# Exploring a minibinder interface on a peptidase A2 domain

The target is a peptidase A2 domain-containing protein from Myxococcota.

Target sequence: METSAGRDVLHRARRHTVADCRHAGLRARVRRRFSHAFEPPAPVVPVRLGAPGGHESAALDGKIDTGADLCGIPERLVIELDLPPIRNVRAVGFAGSARDVVVYRVDVEIDGLVFPRVEALAVDRTYALLGRNLLRVLVVRLDGPREWLDLRRPRIKT

Starting binder sequence: EVIEIKNVEEDGETYTYVVLKIKEENGELIFKAYIKIKKGDDTNVYQLEIKLDKSKSAEENWEVVRKELKKYLSEEELELVEKGFNILYKAL

Co-folded model of the target and the binder:
């Protein structure tokens, strides 16, 4: 409740300040418990994935994955969302074997904020992996004992 | 709107995974497929698009697709994909 008179009191819910705070001027902050759909429990946020410039999107879980260079998307979504490939990269698997893998470009939406043109690999998962190419523009806090994560976008002044 | 097919061989280490879609883009019918073939530690991924002909039957269009897919898929796998193709085609 507002405490301001016309400007500082408790009577205006639709003031410009509420609308302005929902723009990118302030940090959207997501705080969530770890998901127990994973063992051990994992830091997961809801995401929407879509082709850049496309109209269709898919909602799914996004798991924070600091060990991944690039994001991962379920293989099914490559076809479902009509994701064109953009390049190949050389991936080195366990035991040092190397293979070419395809990189796709995808828009990632978290809590109403869109991160456009994120590069991703197709992965054999039903959930997305949120890799370091995305995490590098976010502040991520993981609290293992309390099993929660805190996710926000930093202030832009840098 | 997509169909997924997974065919696992008896050794449990070899499988083929296919995702199919038929979509109309700019007045053209397009068949789209993602094909992953895993044989032990070897994994090969193929992604393809095939223009279909809206003036032709589902059977005629399937033959165009089948000709291309037999480069990657066994006869058993082609039968599974044909069933998926017909389901998607009927839903157009």
């Amino acid at each position: 409740m507002e405490t301001s008179a016309g400007r500082d009191v408790l009577h205006r819910a639709r003031r410009h300040t509420v609308a302005d705070c929902r723009h990118a001027g302030l940090r959207a902050r997501v705080r969530r418990r770890f998901s127990h759909a994973f063992e051990p429990p994992a830091p997961v946020v809801p995401v929407r994935l879509g082709a850049p410039g496309g109209h269709e999107s898919a909602a799914l879980d996004g798991k924070i994955d600091t060990g991944a260079d690039l994001c991962g998307i379920p293989e099914r979504l490559v076809i479902e969302l009509d994701l064109p490939p953009i390049r190949n990269v050389r991936a080195v698997g366990f035991a040092g074997s190397a293979r070419d893998v395809v990189v796709y470009r995808v828009d990632v939406e978290i809590d109403g904020l869109v991160f456009p043109r994120v590069e991703a690999l197709a992965v054999d998962r039903t959930y997305a992996l949120l890799g370091r190419n995305l995490l590098r523009v976010l502040v991520v806090r993981l609290d293992g004992p309390r099993e929660w994560l805190d996710l926000r976008r930093p202030r832009i002044k840098t | 709107e997509v169909i997924e097919i997974k065919n696992v061989e008896e050794d449990g280490e070899t499988y083929t995974y296919v995702v199919l879609k038929i979509k109309e883009e700019n007045g053209e019918l397009i068949f789209k497929a993602y094909i992953k073939i895993k044989k032990g530690d070897d994994t090969n991924v193929y992604q393809l698009e095939i223009k279909l002909d809206k003036s032709k039957s589902a059977e005629e269009n399937w033959e165009v697709v089948r000709k291309e897919l037999k480069k990657y898929l066994s006869e058993e796998e082609l039968e599974l994909v044909e069933k998926g193709f017909n389901i998607l085609y009927k839903a157009l």

Nothing here has been measured: every structure and every effect on binding is a computed prediction.

## The binder's sheet against the target

Q: What's the predicted binding outcome of K21E with Q47E, compared with the starting design?

A: A large reduction. Originally, the binder's Lys21 rests on the target's Ile79 and hydrogen-bonds to the Glu80 backbone, while binder Gln47 hydrogen-bonds to target Tyr104. The mutant cannot be placed reliably. Adding negative charge near an acidic surface may cause repulsion, though neither mutation can be blamed alone. The starting design remains the running best.

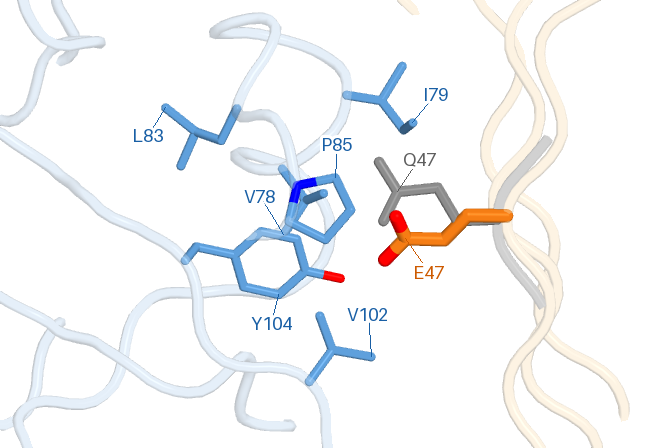
Q47E laid onto the earlier pose near target Leu83, Pro85 and Tyr104, with the old side chain gray, the new one orange and target residues blue. Dashes in these pictures mark polar contacts in a single prediction; the description keeps to bonds found in a majority of the models.

Q: What's V19I likely to do to binding?

A: Likely diminish it. Val19, on the binder's second strand, sits against the target's Arg76 and Ile79. Isoleucine keeps Ile79 but trades Arg76 for Glu75, and binder Tyr34 loses touch with target Val78. Despite gains elsewhere, the extra methyl group seems to disturb a snug fit. Valine stays.

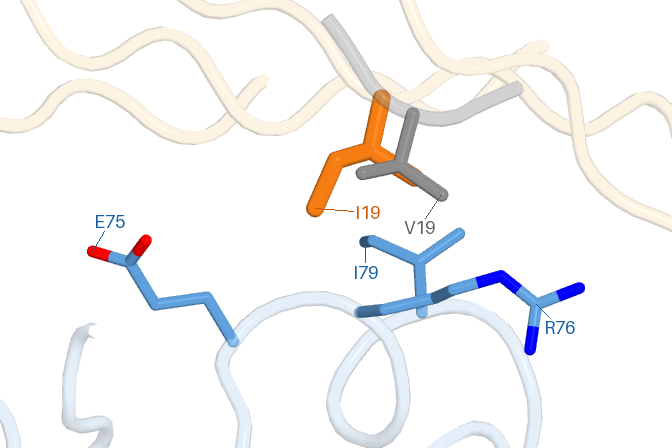
V19I with the target's Glu75, Arg76 and Ile79.

## Around the target's Arg76 and Asp82

Q: Does E4V with K32F render the binder less effective in the model?

A: Yes, far less effective. The binder's Glu4, on the first strand, and Lys32, on the third, form salt bridges with the target's Arg76 and Asp82 respectively. Both replacements are hydrophobic and uncharged, and no trustworthy arrangement emerges. Either mutation or both could be responsible, and neither is kept.

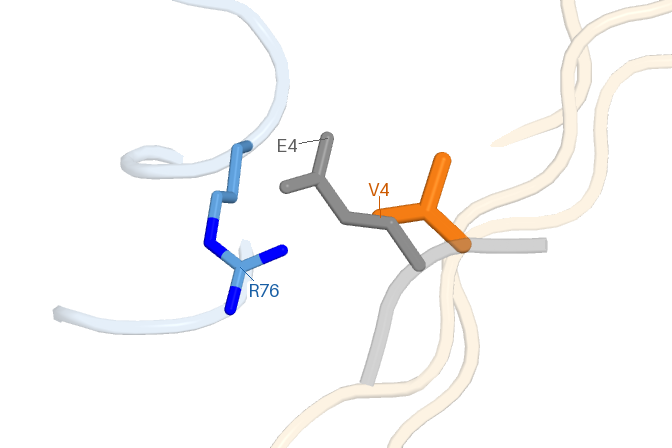
E4V beside the target's Arg76.

Q: What's the computed outcome of K23P for binding?

A: A reduction. Lys23, on the binder's second strand, forms a salt bridge with target Asp82, whereas proline makes no lasting contact. Binder Tyr17 also slips off target Glu75. Proline lacks both the charge and a backbone amide hydrogen, so strand distortion may add to the cost. Lysine stays.

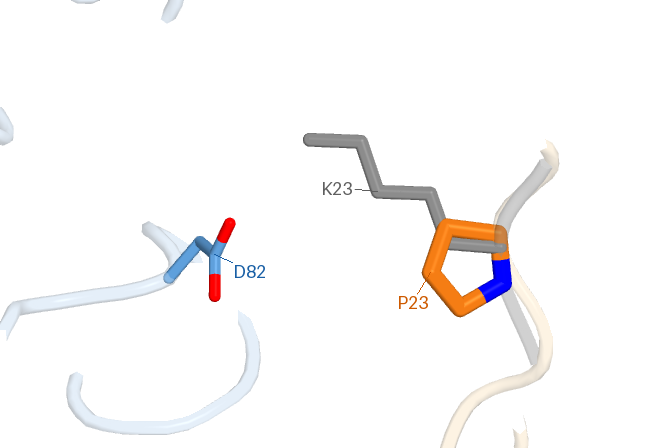
K23P beside the target's Asp82.

Q: What's K32I expected to do to binding?

A: Diminish it greatly. The binder's Lys32 lies along target Asp82 and pairs with its charge, but isoleucine leans on target Ile79 instead. The binder shifts, and its Tyr34 loses target Val78. The cause could be the missing charge or the shorter, branched shape. The mutant is dropped.

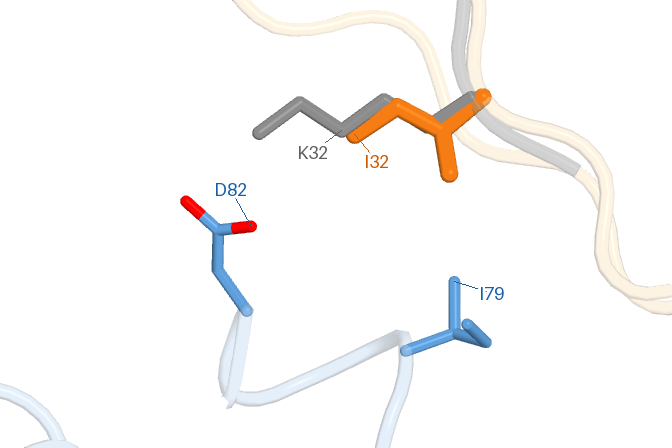
K32I with target Ile79 and Asp82, the old binder laid onto the new pose.

Q: Is K32M predicted to make the binder less effective?

A: No; about equally effective. Methionine cannot form lysine's salt bridge, but it still reaches the target's Asp82 and also touches Ile79. Taken with the isoleucine mutant, this suggests that a long, flexible side chain matters more here than charge. With no clear gain, the starting design is still the running best.

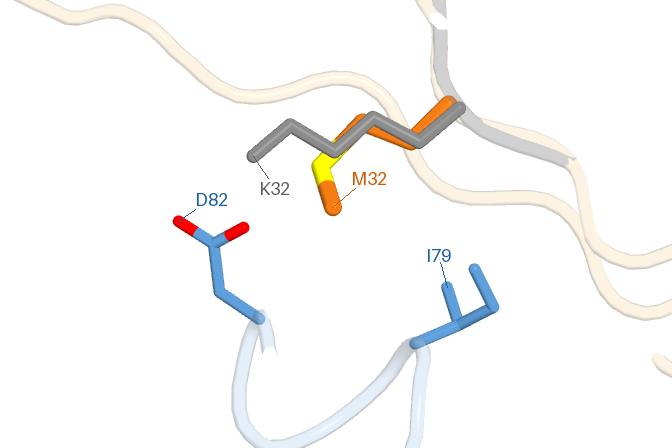
K32M with the target's Ile79 and Asp82.

## The third strand and the target's Glu75

Q: What's the modelled binding outcome of Y34N?

A: A large reduction. The binder's Tyr34 hydrogen-bonds to the target's Glu75 and nestles against Glu75, Val78, Ile79 and Ala122. With asparagine, the model finds no dependable complex. A small amide can form hydrogen bonds, but it probably cannot cover this mostly hydrophobic patch. Tyrosine stays.

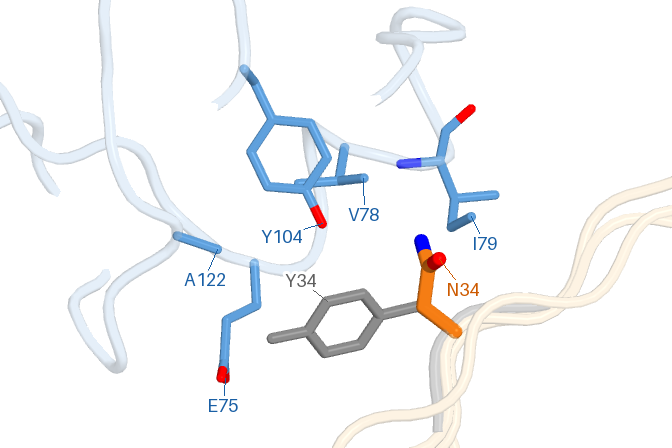
Y34N laid onto the earlier pose, with target Glu75, Val78, Ile79, Tyr104 and Ala122.

Q: What's Y34K likely to do to binding?

A: Likely diminish it sharply. Lysine has length and could in principle pair with target Glu75, yet the binder's placement is again uncertain. Both replacements lack tyrosine's broad ring, which suggests that covering the target's Val78, Ile79 and Ala122 is important. This mutant is also dropped.

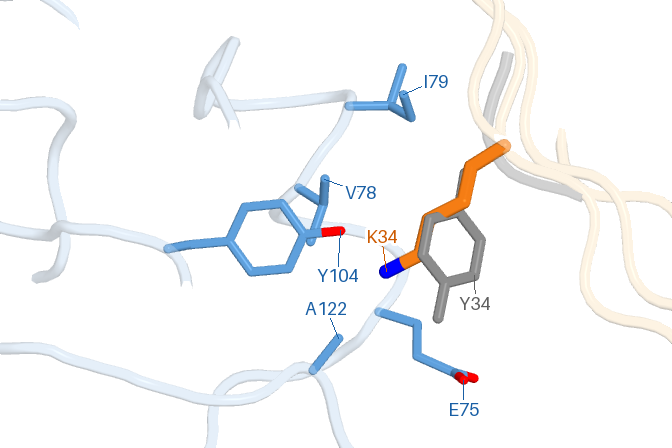
Y34K laid onto the earlier pose, with target Glu75, Val78, Ile79, Tyr104 and Ala122.

Q: Do E4W and K36P together leave the binder less effective in the prediction?

A: Yes, much less effective. The pair removes binder Glu4's salt bridge to target Arg76 and binder Lys36's bridges to target Glu75 and Asp124. It also puts proline into the third strand. No convincing binding position remains, so the two effects cannot be separated. Neither mutation is kept.

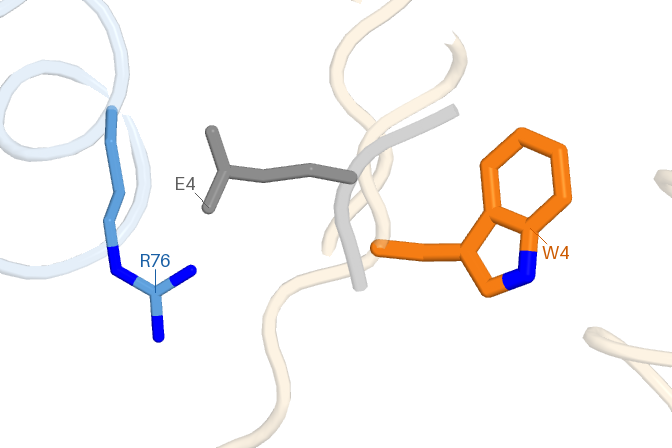
E4W laid onto the earlier pose beside the target's Arg76.

## In and around the contact surface

Q: What's the predicted binding outcome of S55N?

A: An improvement. Position 55 lies in a binder loop, where neither serine nor asparagine steadily touches the target. Elsewhere, binder Lys21 gains a hydrogen bond to the backbone of target Ile79, while binder Lys36 loses its bridge to target Asp124. These contacts do not readily explain the gain. The S55N mutant becomes the running best.

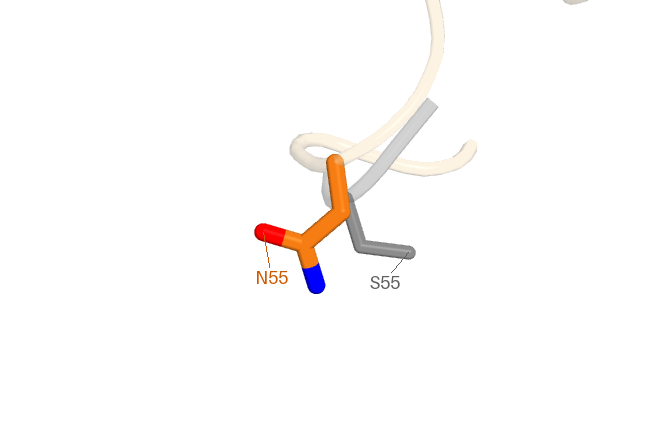
S55N, the old binder laid onto the new pose, with no target residue close enough to draw.

Q: What's K36R likely to do to binding, on top of S55N?

A: Likely nothing. In the running best, binder Lys36 forms a salt bridge only with target Glu75. Arginine touches and bridges both Glu75 and Asp124, and binder Lys23 settles against target Asp82. Since the added contacts bring no clear benefit, either positive side chain appears adequate. Lysine stays.

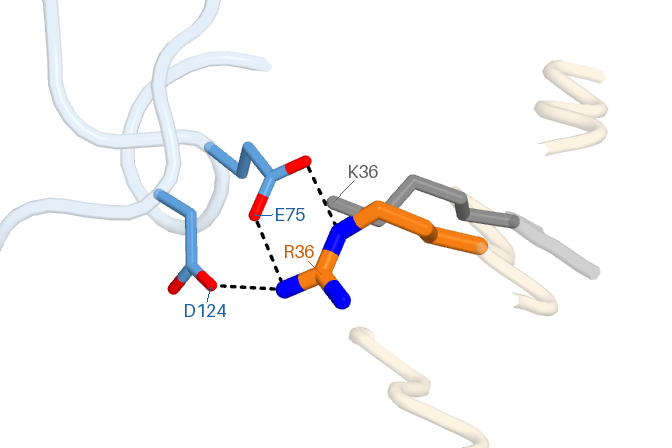
K36R with the target's Glu75 and Asp124.

Q: Does F85L render the binder less effective, as modelled?

A: Yes, far less effective. Phe85 belongs to the binder's second helix, and neither it nor leucine makes steady contact with the target. The binder nevertheless docks differently. Interface contacts don't explain this, though the larger ring may support the binder's own fold. Phenylalanine stays.

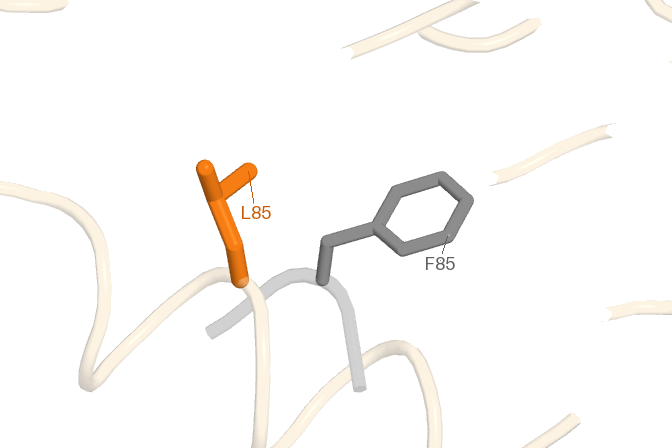
F85L, the old binder laid onto the new pose, with no target residue near enough to show.

Q: What's the computed binding outcome of K6R with L20F?

A: An improvement. On the binder's first strand, Lys6 only grazes target Asp124, and arginine holds no steady contact. On the second, leucine and phenylalanine alike just brush target Ile79. Binder Lys36 regains its bridge to target Asp124, so the benefit may be indirect, and neither mutation can take sole credit. Both join S55N in the running best.

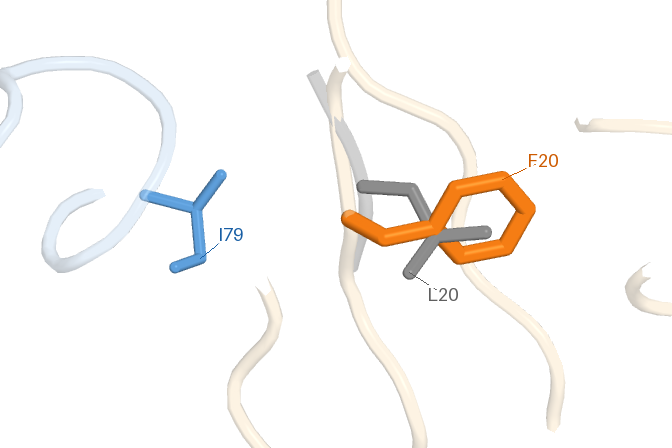
L20F near the target's Ile79.

Q: What are A33I and Q47W together likely to do to binding?

A: Likely diminish it. Binder position 33, on the third strand, hardly meets target Ile79 as either residue. On the fourth strand, Gln47 hydrogen-bonds to the target's Tyr104 and Leu83 backbone, while tryptophan instead rests on Pro85. Losing those bonds may outweigh the new packing, although A33I could contribute. Neither is kept.

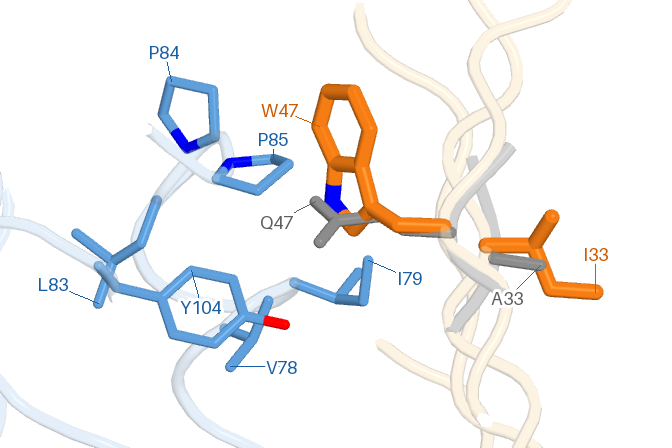
Q47W and A33I with target residues including Ile79, Leu83, Pro85 and Tyr104.

Q: Is E4Y expected to render the binder less effective?

A: Yes, less effective. Tyrosine still lies against target Arg76 but cannot form glutamate's salt bridge. Binder Arg6 takes over from Lys36 in bridging target Asp124, and binder Val45 meets target Asp100, without making up the loss. Negative charge seems useful here, consistent with the paired mutants containing E4V and E4W. Glutamate stays.

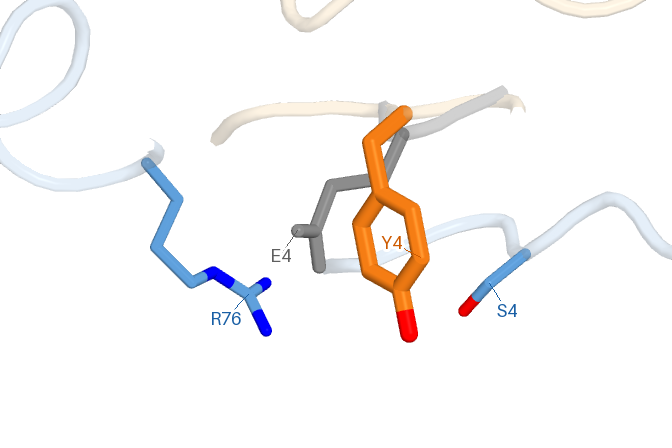
E4Y with target Ser4 and Arg76, the old binder laid onto the new pose.

## What this target wants from a binder

The best design overall carries K6R, L20F and S55N. It is predicted to bind better than the starting design, and its interface is modelled with confidence.

Final binder sequence: EVIEIRNVEEDGETYTYVVFKIKEENGELIFKAYIKIKKGDDTNVYQLEIKLDKNKSAEENWEVVRKELKKYLSEEELELVEKGFNILYKAL

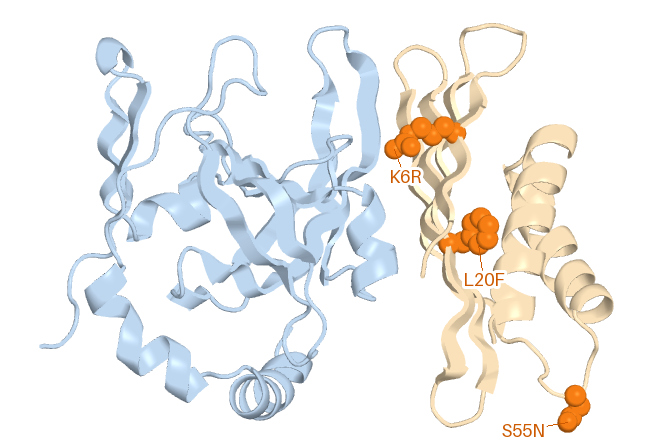
The final complex, with the target pale blue, the binder pale orange and side chains that differ from the start as orange spheres.

The predictions favor a sheet that covers the target's helix around Ile79. On the binder, Tyr34 supplies a ring for the hydrophobic patch and a hydrogen bond to target Glu75, while compact Val19 fits better than isoleucine.

Around that center, they favor complementary charges: binder Glu4 for target Arg76, Lys23 for target Asp82, and lysine or arginine at binder position 36 for target Glu75 and Asp124. Binder position 32 appears to need a long, flexible chain, either lysine or methionine. The hydrogen bonds of binder Lys21 and Gln47 also look worth preserving, though those positions are changed only in paired mutants.

The predictions argue against proline in the contacting strands, added acids facing this surface, and shrinking the binder's Phe85. The favorable mutations all fall at positions with little or no target contact, so the residues behind the interface deserve attention too.